The patch of target this binder covers combines two things: the open edge of a β-strand, and a group of aromatic and aliphatic side chains from the neighboring strands and helices, with charged residues around the rim. The target is an IS200/IS605 family transposase from Fodinibius, and the sequence below may be just one domain of it. The binder is a 65-residue minibinder.

Target: MKSYSSLWVHLIWTTKDRVPLLHKNFRVSVFRYMKQRAQQKEMIVDMINGIEDHVHCLVRLRTTQSVARIVKQLKGSSSRWISSKNVLEMPFSWQVGYGAISVSPSEIDTVRQYIIHQESHHEKWNLDKEIDQFEEFNNI

Starting binder: MIDVFLLFIVLYAFRFSKDREPFRLSFADDDGNVLVEAYVEGDGEEKRRSFRRALREVRRRRRRR

Folding the sequences together gives this model.
């Protein structure tokens, strides 16, 4: 069965140099475009969301699909689409590269909720606490 | 800014580190070449050590490049 052998992956990428070009009213359209493009290419994008400078994408891989191809399709097509809208204050591009995190079946809903609530996560979480955690990981 | 991007991944993994199943964390270029990879398992302390190791590896490879 195709769906039985699928793997789940949480993908993360940013705008070039993390310039906050994904303004709220515009990024909804970008994410909608990405999801429509995924459907046209038979890619299973469960959830996509983000804030001004980065994107989270939860995908289910079919046995014939690779993460690299999915990311290339979504980043490439959306970059062209965004540029064609000519609505941003400067040229748009994505940062080269992406992060990928495997997701076990038991954690799929938890990851989905994390992605759904990206805006409230960044609004409601104590920034000082996150900075302290970052400082520990950055060997400060 | 690879270091900052990896920090989002590490913070994400740290947020779910308690009781989370083992997972693979990787960073790749757009051609799919894996630049950094870590297999993260164990309890929260072991996971934190794995995250710190992955972060140090990203920083080390960035300095070389």
């Amino acid at each position: 069965m195709k769906s039985y052998s699928s793997l789940w992956v949480h993908l993360i990428w940013t705008t070039k140099d993390r310039v906050p070009l994904l303004h709220k009213n515009f990024r909804v359209s970008v994410f909608r475009y990405m999801k429509q493009r995924a459907q046209q290419k038979e890619m299973i994008v469960d959830m996509i969301n983000g804030i001004e400078d980065h994107v989270h994408c939860l995908v289910r891989l079919r046995t014939t699909q690779s993460v690299a191809r999915i990311v290339k399709q979504l980043k490439g097509s959306s970059s062209r689409w965004i540029s064609s809208k000519n609505v941003l204050e400067m040229p748009f591009s994505w940062q080269v590269g992406y992060g990928a995190i495997s997701v076990s079946p038991s954690e799929i809903d938890t990851v989905r909720q994390y992605i759904i609530h990206q805006e409230s996560h960044h609004e409601k979480w104590n920034l000082d606490k996150e900075i302290d955690q970052f400082e520990e990981f950055n060997n400060i | 800014m690879i270091d900052v991007f990896l920090l989002f991944i590490v913070l994400y993994a740290f947020r779910f580190s308690k009781d989370r199943e083992p997972f693979r964390l990787s960073f790749a270029d757009d051609d799919g070449n894996v630049l950094v990879e870590a297999y993260v398992e164990g309890d929260g302390e072991e996971k934190r050590r794995s995250f710190r190791r992955a972060l140090r590896e990203v920083r080390r490879r960035r300095r070389r490049r």

Every structure here is a computed model, and every verdict on binding is a prediction drawn from that model, not a lab measurement.

In the starting model, the binder's first strand pairs with the target's edge strand, backbone to backbone: binder R24 with target S102, S26 with A100, and A28 with Y98. Helix 1 of the binder lays F5, F8, I9, L11 and Y12 across target residues that include I12, W13, H54, I101 and F134. In the loop after the strand, binder D30 forms a salt bridge with target K75. Helix 2 sits further back. Each mutant below is compared with the parent, meaning the best design up to that point.

### Mutant 1: F8W, R15T, D30H, R48Y

This mutant combines four replacements: F8W and R15T in helix 1, D30H in the loop, and R48Y in helix 2. It is expected to be a weaker binder, so the parent stays. In the parent, F8 sits against target H54, R15 against H121, and D30 holds K75 while its side chain also hydrogen-bonds to the backbone of G97. R48 only grazes F137. The model finds no trustworthy placement for the mutant, so there are no new contacts to compare. Histidine can't replace aspartate's negative charge next to K75, which may be part of the problem, but four changes at once can't be separated.

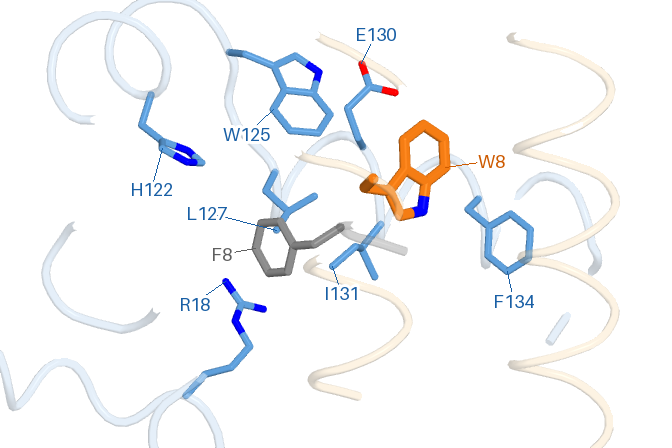
Close-up of F8W, with the old side chain in gray, the new one in orange and target residues including R18, W125, L127 and F134 in blue. The close-ups each come from a single predicted structure, whose polar contacts are dashed; only those that persist from model to model count as bonds in the text.

### Mutant 2: M1D, V4A, I9L, A54L

Here M1D changes the binder's first residue, V4A and I9L fall in helix 1, and A54L is in helix 2. Predicted binding is improved, and all four replacements carry forward into a new parent. V4 rests on target R18, and A4 gives that contact up. I9 touches G99 and I101, while L9 reaches I12 and G99. Position 1 makes only light contact either way, and position 54 has no lasting contact before or after. Elsewhere, F5 gains Q95, Y12 gains H56, and R15 forms a salt bridge with E130, though Y12 loses its hydrogen bond to H10. The new salt bridge may help, but the gain belongs to the set, not to any one member.

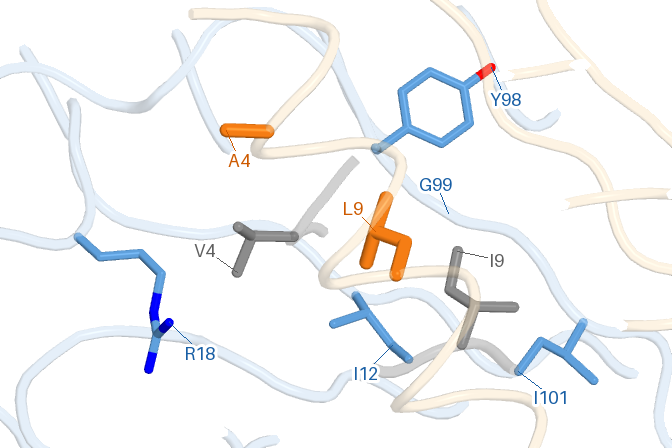
Close-up of I9L and V4A beside target residues I12, R18, Y98, G99 and I101.

### Mutant 3: F5D, D29G

F5D is in helix 1, and D29G is in the loop after the strand. The pair is computed to be unfavorable, and the parent is kept. F5 nestles among target W13, T14, Q95, G97 and Y98. D5 leaves all of them and forms a salt bridge with R18 instead, and the whole binder shifts in the model. D29 has only slight contact with the target, and so does G29. The likely reason is that a small charged side chain can't replace a large aromatic one among these neighbors, even with a salt bridge in return.

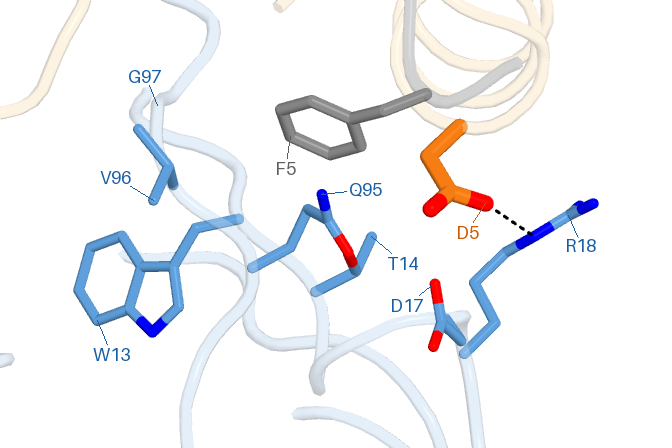
Close-up of F5D, with target residues W13, T14, R18, Q95 and G97 among those drawn.

### Mutant 4: L55F, R59L

Both replacements are in helix 2, facing the target's C-terminal end. Predicted binding is essentially unchanged, so neither is kept. L55 touches F134, and the larger F55 spreads over F134, E135 and I140. R59 rests on I140, whereas L59 hardly reaches it. Y12 regains its hydrogen bond to H10, and F8 lets go of L127. Gains and losses may simply offset each other.

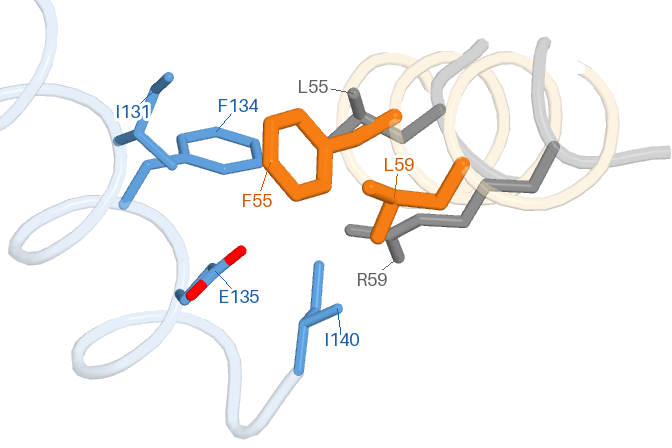
Close-up of L55F and R59L near target residues I131, F134, E135 and I140.

### Mutant 5: F8Q, A28Y

F8Q is in the middle of helix 1, and A28Y is in the strand that pairs with the target. Predicted affinity decreases, and the parent stands. F8 covers target T14, R18, H54 and L127. Q8 keeps only R18, adding a hydrogen bond to it. Y28 keeps the backbone pairing with Y98 and gains contact with A100, so nothing visible is lost there. Swapping a greasy ring for a polar amide is the more obvious suspect, although the two replacements aren't tested apart.

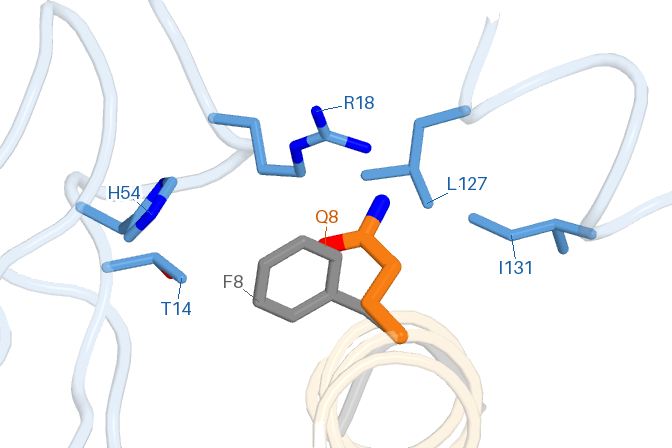
Close-up of F8Q with target residues T14, R18, H54, L127 and I131.

### Mutant 6: L11F, F23I

L11F is in helix 1, and F23I is at the start of the strand. This mutant is expected to be a weaker binder, and the parent remains. L11 sits on target L127, I131 and F134, while F11 touches E130 and F134. I23 keeps F23's contact with I101. Nearby, F5 loses Q95 and G97 but picks up I12. The bulkier ring at position 11 may disturb its neighbors, but the contacts don't settle which replacement matters more.

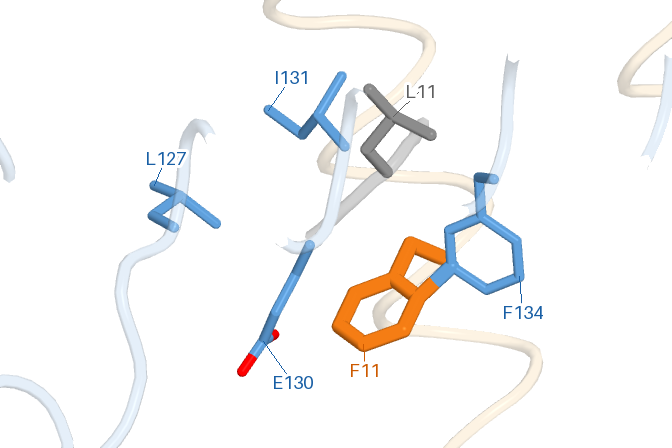
Close-up of L11F with target residues L127, E130, I131 and F134.

### Mutant 7: F16Y, S26T

F16Y is near the end of helix 1, and S26T is in the paired strand. The pair is computed to be favorable, and both replacements carry forward into the new parent. F16 lies against target H10, I101, V111 and Y114, and Y16 keeps the first three. T26 keeps the backbone pairing with A100. R20 loses its salt bridge with E107, so the contact list doesn't account for the gain. One plausible contribution is that threonine, branched next to the backbone, suits a β-strand better than serine does.

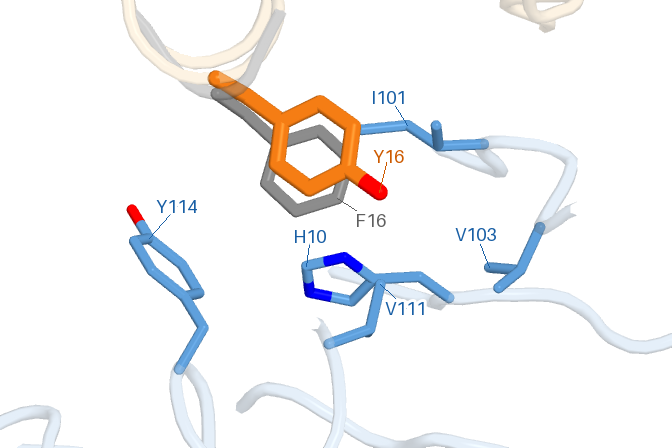
Close-up of F16Y beside target residues H10, I101, V103, V111 and Y114.

### Mutant 8: F8M, Y12K, R15N, R20Y

Three of these replacements are in helix 1, and R20Y is in the loop that follows. Predicted binding is reduced, and the parent is retained. The binder shifts, and M8 now rests on target W125, L127, E130, I131 and F134. Y12 touches I12, H56, Y114 and W125 and hydrogen-bonds to H56 and Y114. K12 trades all that for a salt bridge with E130. R15 gives up its own salt bridge with E130, and N15 hydrogen-bonds to N138. R20 rests on E107, and Y20 holds nothing steadily. Losing the aromatic ring at position 12 probably hurts, but it can't be isolated from the other three changes.

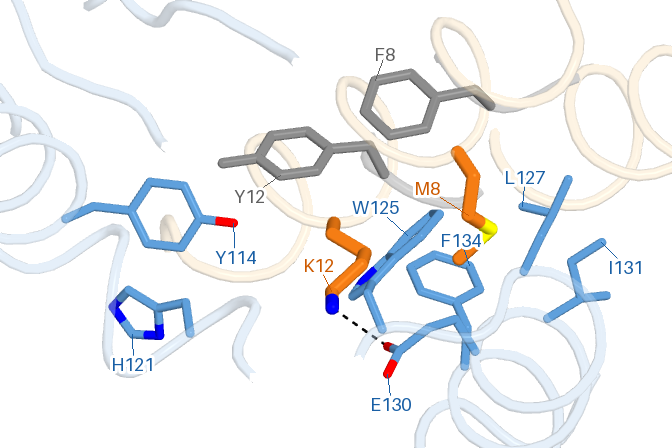
Close-up of Y12K and F8M, with target residues Y114, W125, L127, E130 and F134 among those drawn.

### Mutant 9: F8Y, F51I

F8Y revisits the middle of helix 1, while F51I is in helix 2. The mutant is predicted to bind less well, so the parent stays. F8 spans target T14, R18, H54 and L127, and Y8 keeps only L127. Position 51 has no lasting contact with either side chain, which makes position 8 the likelier cause. Tyrosine's added hydroxyl seems poorly suited to a spot that phenylalanine fills. F5 also loses Q95 and G97.

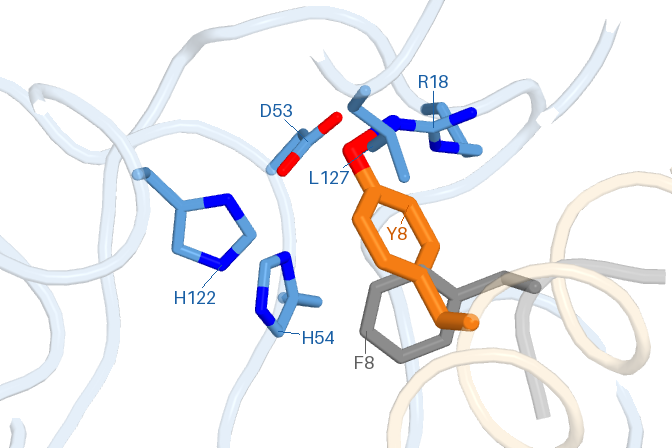
Close-up of F8Y, with the old binder laid onto the new pose and target residues R18, D53, H54, H122 and L127 drawn.

### Mutant 10: F5M, F23L, L25H, F51Y

F5M is in helix 1, F23L and L25H are in the strand, and F51Y is in helix 2. Predicted affinity decreases sharply, and the parent is unchanged. M5 still meets target W13, G97 and Y98 and adds I12, but drops T14 and Q95. L23 loses its firm contact with I101, H25 keeps its own contact with I101, and Y51 grazes F134. F8 also slides off T14 and R18. Less nonpolar cover on I101 and no aromatic ring at position 5 could both contribute, in shares this mutant can't reveal.

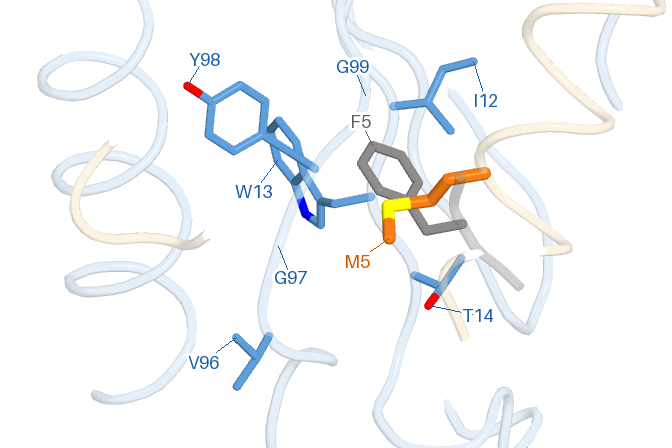
Close-up of F5M, with the old binder laid onto the new pose and target residues including I12, W13, T14, G97 and Y98 drawn.

### Mutant 11: R24T

This single replacement sits in the paired strand. Predicted binding is unchanged, and the parent keeps R24. Both R24 and T24 make the same two hydrogen bonds to target S102, and both come from the binder's backbone. The arginine side chain has no listed contact with the target, so removing it plausibly costs nothing.

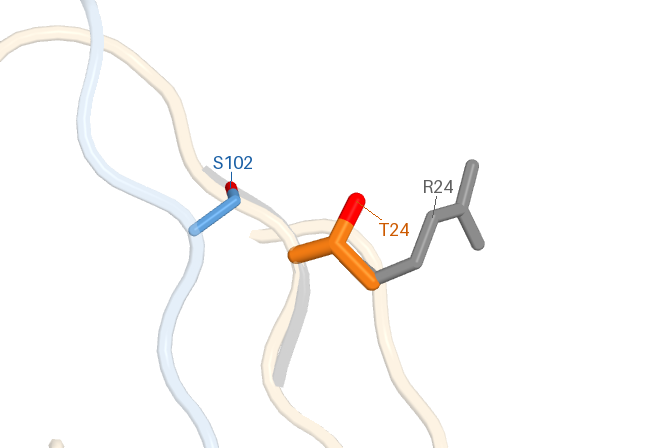
Close-up of R24T beside target residue S102.

### Mutant 12: F5L

Position 5 now changes alone. The mutant is expected to be a weaker binder, and the parent stays. F5 touches target W13, T14, Q95, G97 and Y98, while L5 keeps T14, Q95 and G97. The two lost contacts are both aromatic, so the likely reading is that leucine is nonpolar enough but can't match a flat ring against W13 and Y98.

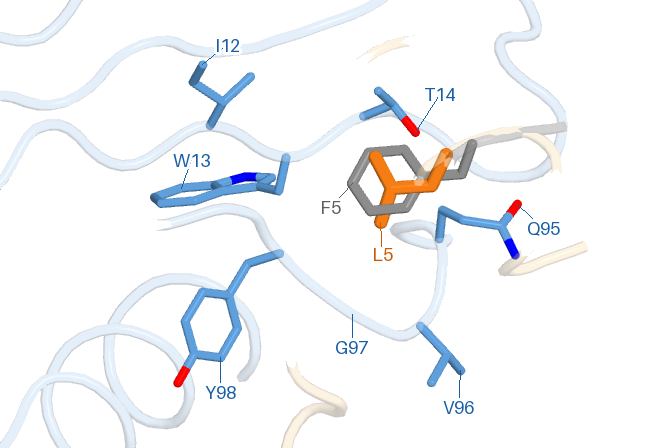
Close-up of F5L, with target residues W13, T14, Q95, G97 and Y98 among those drawn.

### Mutant 13: F14L, A28I

F14L is in helix 1, and A28I is in the strand. The pair is computed to be strongly unfavorable, and the parent is kept. Both positions hold their contacts: L14 still meets target F134, and I28 still pairs with Y98 and touches it. The damage appears elsewhere, as Y12 loses its hydrogen bonds to H56 and Y114, and Y16 loses H10. Those losses fit the direction, but the contacts don't show which replacement causes them or why the drop is so large.

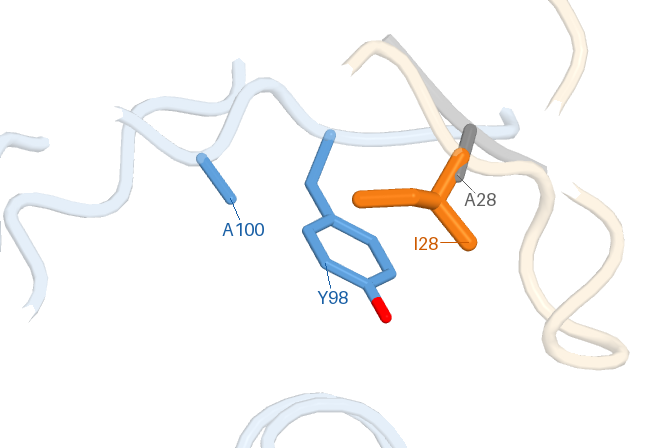
Close-up of A28I with target residues Y98 and A100.

### Mutant 14: L7Q

This lone replacement is in helix 1. Predicted binding holds level, and the parent keeps L7. L7 rests on target I131, while Q7 only brushes I131 and E135. The leucine contact is apparently too small to matter much here.

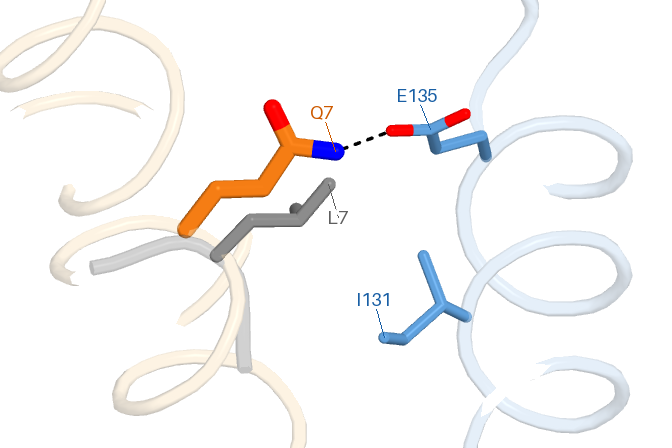
Close-up of L7Q beside target residues I131 and E135.

### Mutant 15: F14K

Position 14, also in helix 1, changes alone this time. Predicted affinity increases, and F14K carries forward into a new parent. F14 sits on target F134, and K14 touches nothing steadily. L7 moves in on F134 and E135, and Y16 regains Y114. There are losses too, including R15's salt bridge with E130. Position 14 is probably exposed enough that a charged side chain facing water is better than a greasy ring.

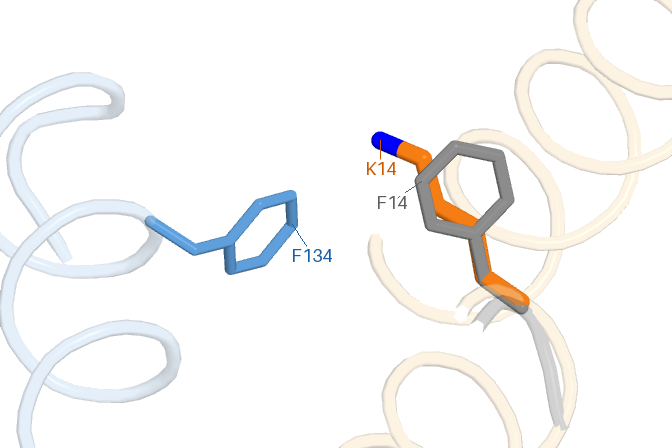
Close-up of F14K beside target residue F134.

### Mutant 16: F5Y

This is another single replacement at position 5. Predicted binding is sharply reduced, and the parent stays. Y5 keeps target T14, Q95, G97 and Y98, loses W13, and gains a side-chain hydrogen bond to the backbone of G97. On contacts alone, that looks like a fair trade. The model disagrees, perhaps because the added polar hydroxyl fits badly where a plain ring sits well.

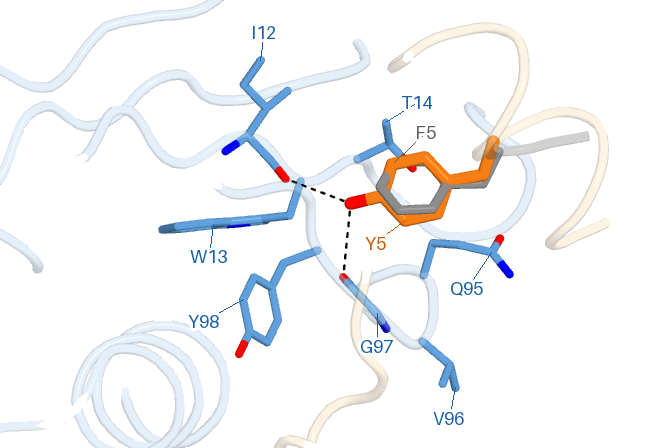
Close-up of F5Y, with target residues W13, T14, Q95, G97 and Y98 among those drawn.

### Mutant 17: R24T, R59V

R24T returns, now joined by R59V in helix 2. This mutant is expected to be a stronger binder, and both replacements carry forward into the new parent. T24 again keeps both backbone hydrogen bonds to target S102. R59 touches F134 and N138 and hydrogen-bonds to N138. V59 loses that hydrogen bond but keeps both contacts and adds I140, while R63's side chain now bonds to the backbone of N138. Because R24T alone changes nothing in an earlier parent, R59V is the likelier source of the gain, perhaps because a compact nonpolar side chain suits F134 and I140.

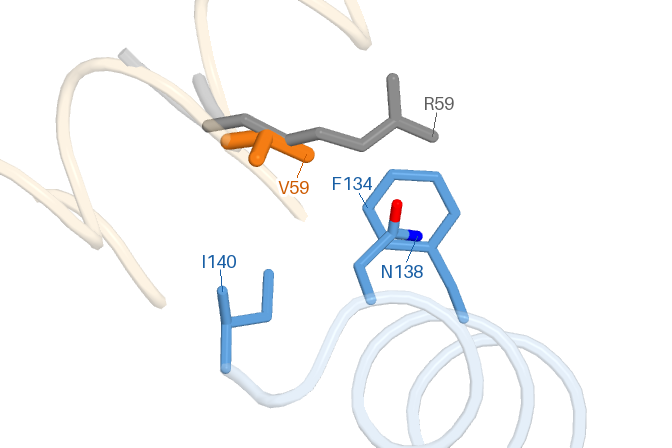
Close-up of R59V with target residues F134, N138 and I140.

### Mutant 18: Y16M

This single replacement revisits the end of helix 1. Predicted binding is about the same, so the parent keeps Y16. Y16 touches target I101 and Y114, and M16 touches H10 and Y114. Y12 adjusts, gaining H54 and losing H10 and I12. Either side chain offers enough nonpolar surface, which may be why the swap is neutral.

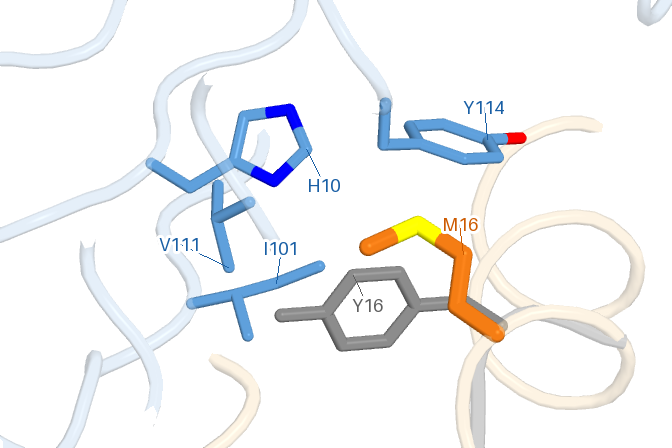
Close-up of Y16M beside target residues H10, I101, V111 and Y114.

### The final design

The best design is the parent from mutant 17, predicted to be a far stronger binder than the starting design. It carries M1D, V4A, I9L, F14K, F16Y, R24T, S26T, A54L and R59V.

Final binder: DIDAFLLFLVLYAKRYSKDREPFTLTFADDDGNVLVEAYVEGDGEEKRRSFRRLLREVVRRRRRR

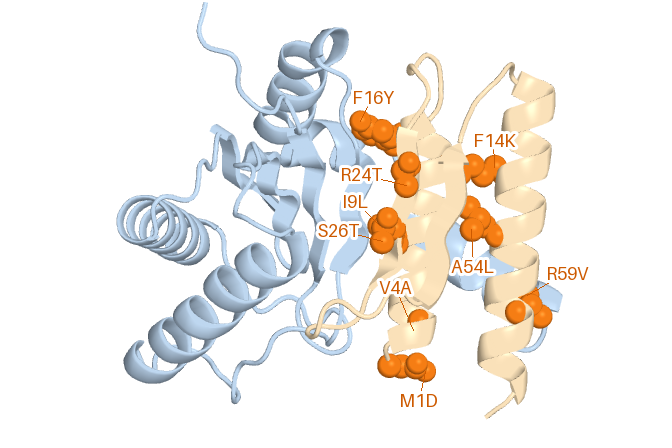
The whole final complex, with the target in pale blue, the binder in pale orange and the side chains that differ from the start as orange spheres.

### What this target wants from a binder

The predictions favor phenylalanine at position 5, against target W13, T14, Q95, G97 and Y98. Leucine and tyrosine each fail there alone, and aspartate and methionine fail in company. Phenylalanine also looks best at position 8, over T14, R18, H54 and L127: tryptophan, glutamine, methionine and tyrosine all come out worse, though always alongside other changes. So at both spots, avoid polar or charged groups, and don't assume that another nonpolar side chain will do.

Leucine at 11 and tyrosine at 12 are sensible to keep, on thinner evidence, since each is replaced only once and in company. Position 16 accepts tyrosine or methionine.

The strand needs its backbone pairing with Y98, A100 and S102. Threonine works at 24 and 26, where the side chains make no listed contact. Small alanine is the cautious choice at 28, because tyrosine and isoleucine both appear only in weaker mutants, again with partners. F23 and L25 cover I101 and are best left nonpolar. D30 and D31 face K75 and K72, so negative charge makes sense there, although only D30 is ever replaced, and never alone.

Not every contact deserves protecting. Lysine at 14 is favored over phenylalanine despite touching nothing, and L7 can become glutamine at no predicted cost. In helix 2, valine at 59 seems to suit F134 and I140, while R62 and R63 reach E135 and the backbone of N138. One loose end is binder E21, which sits close to target E107 with the same charge. No mutant tests it, so it is a reasonable place to look next.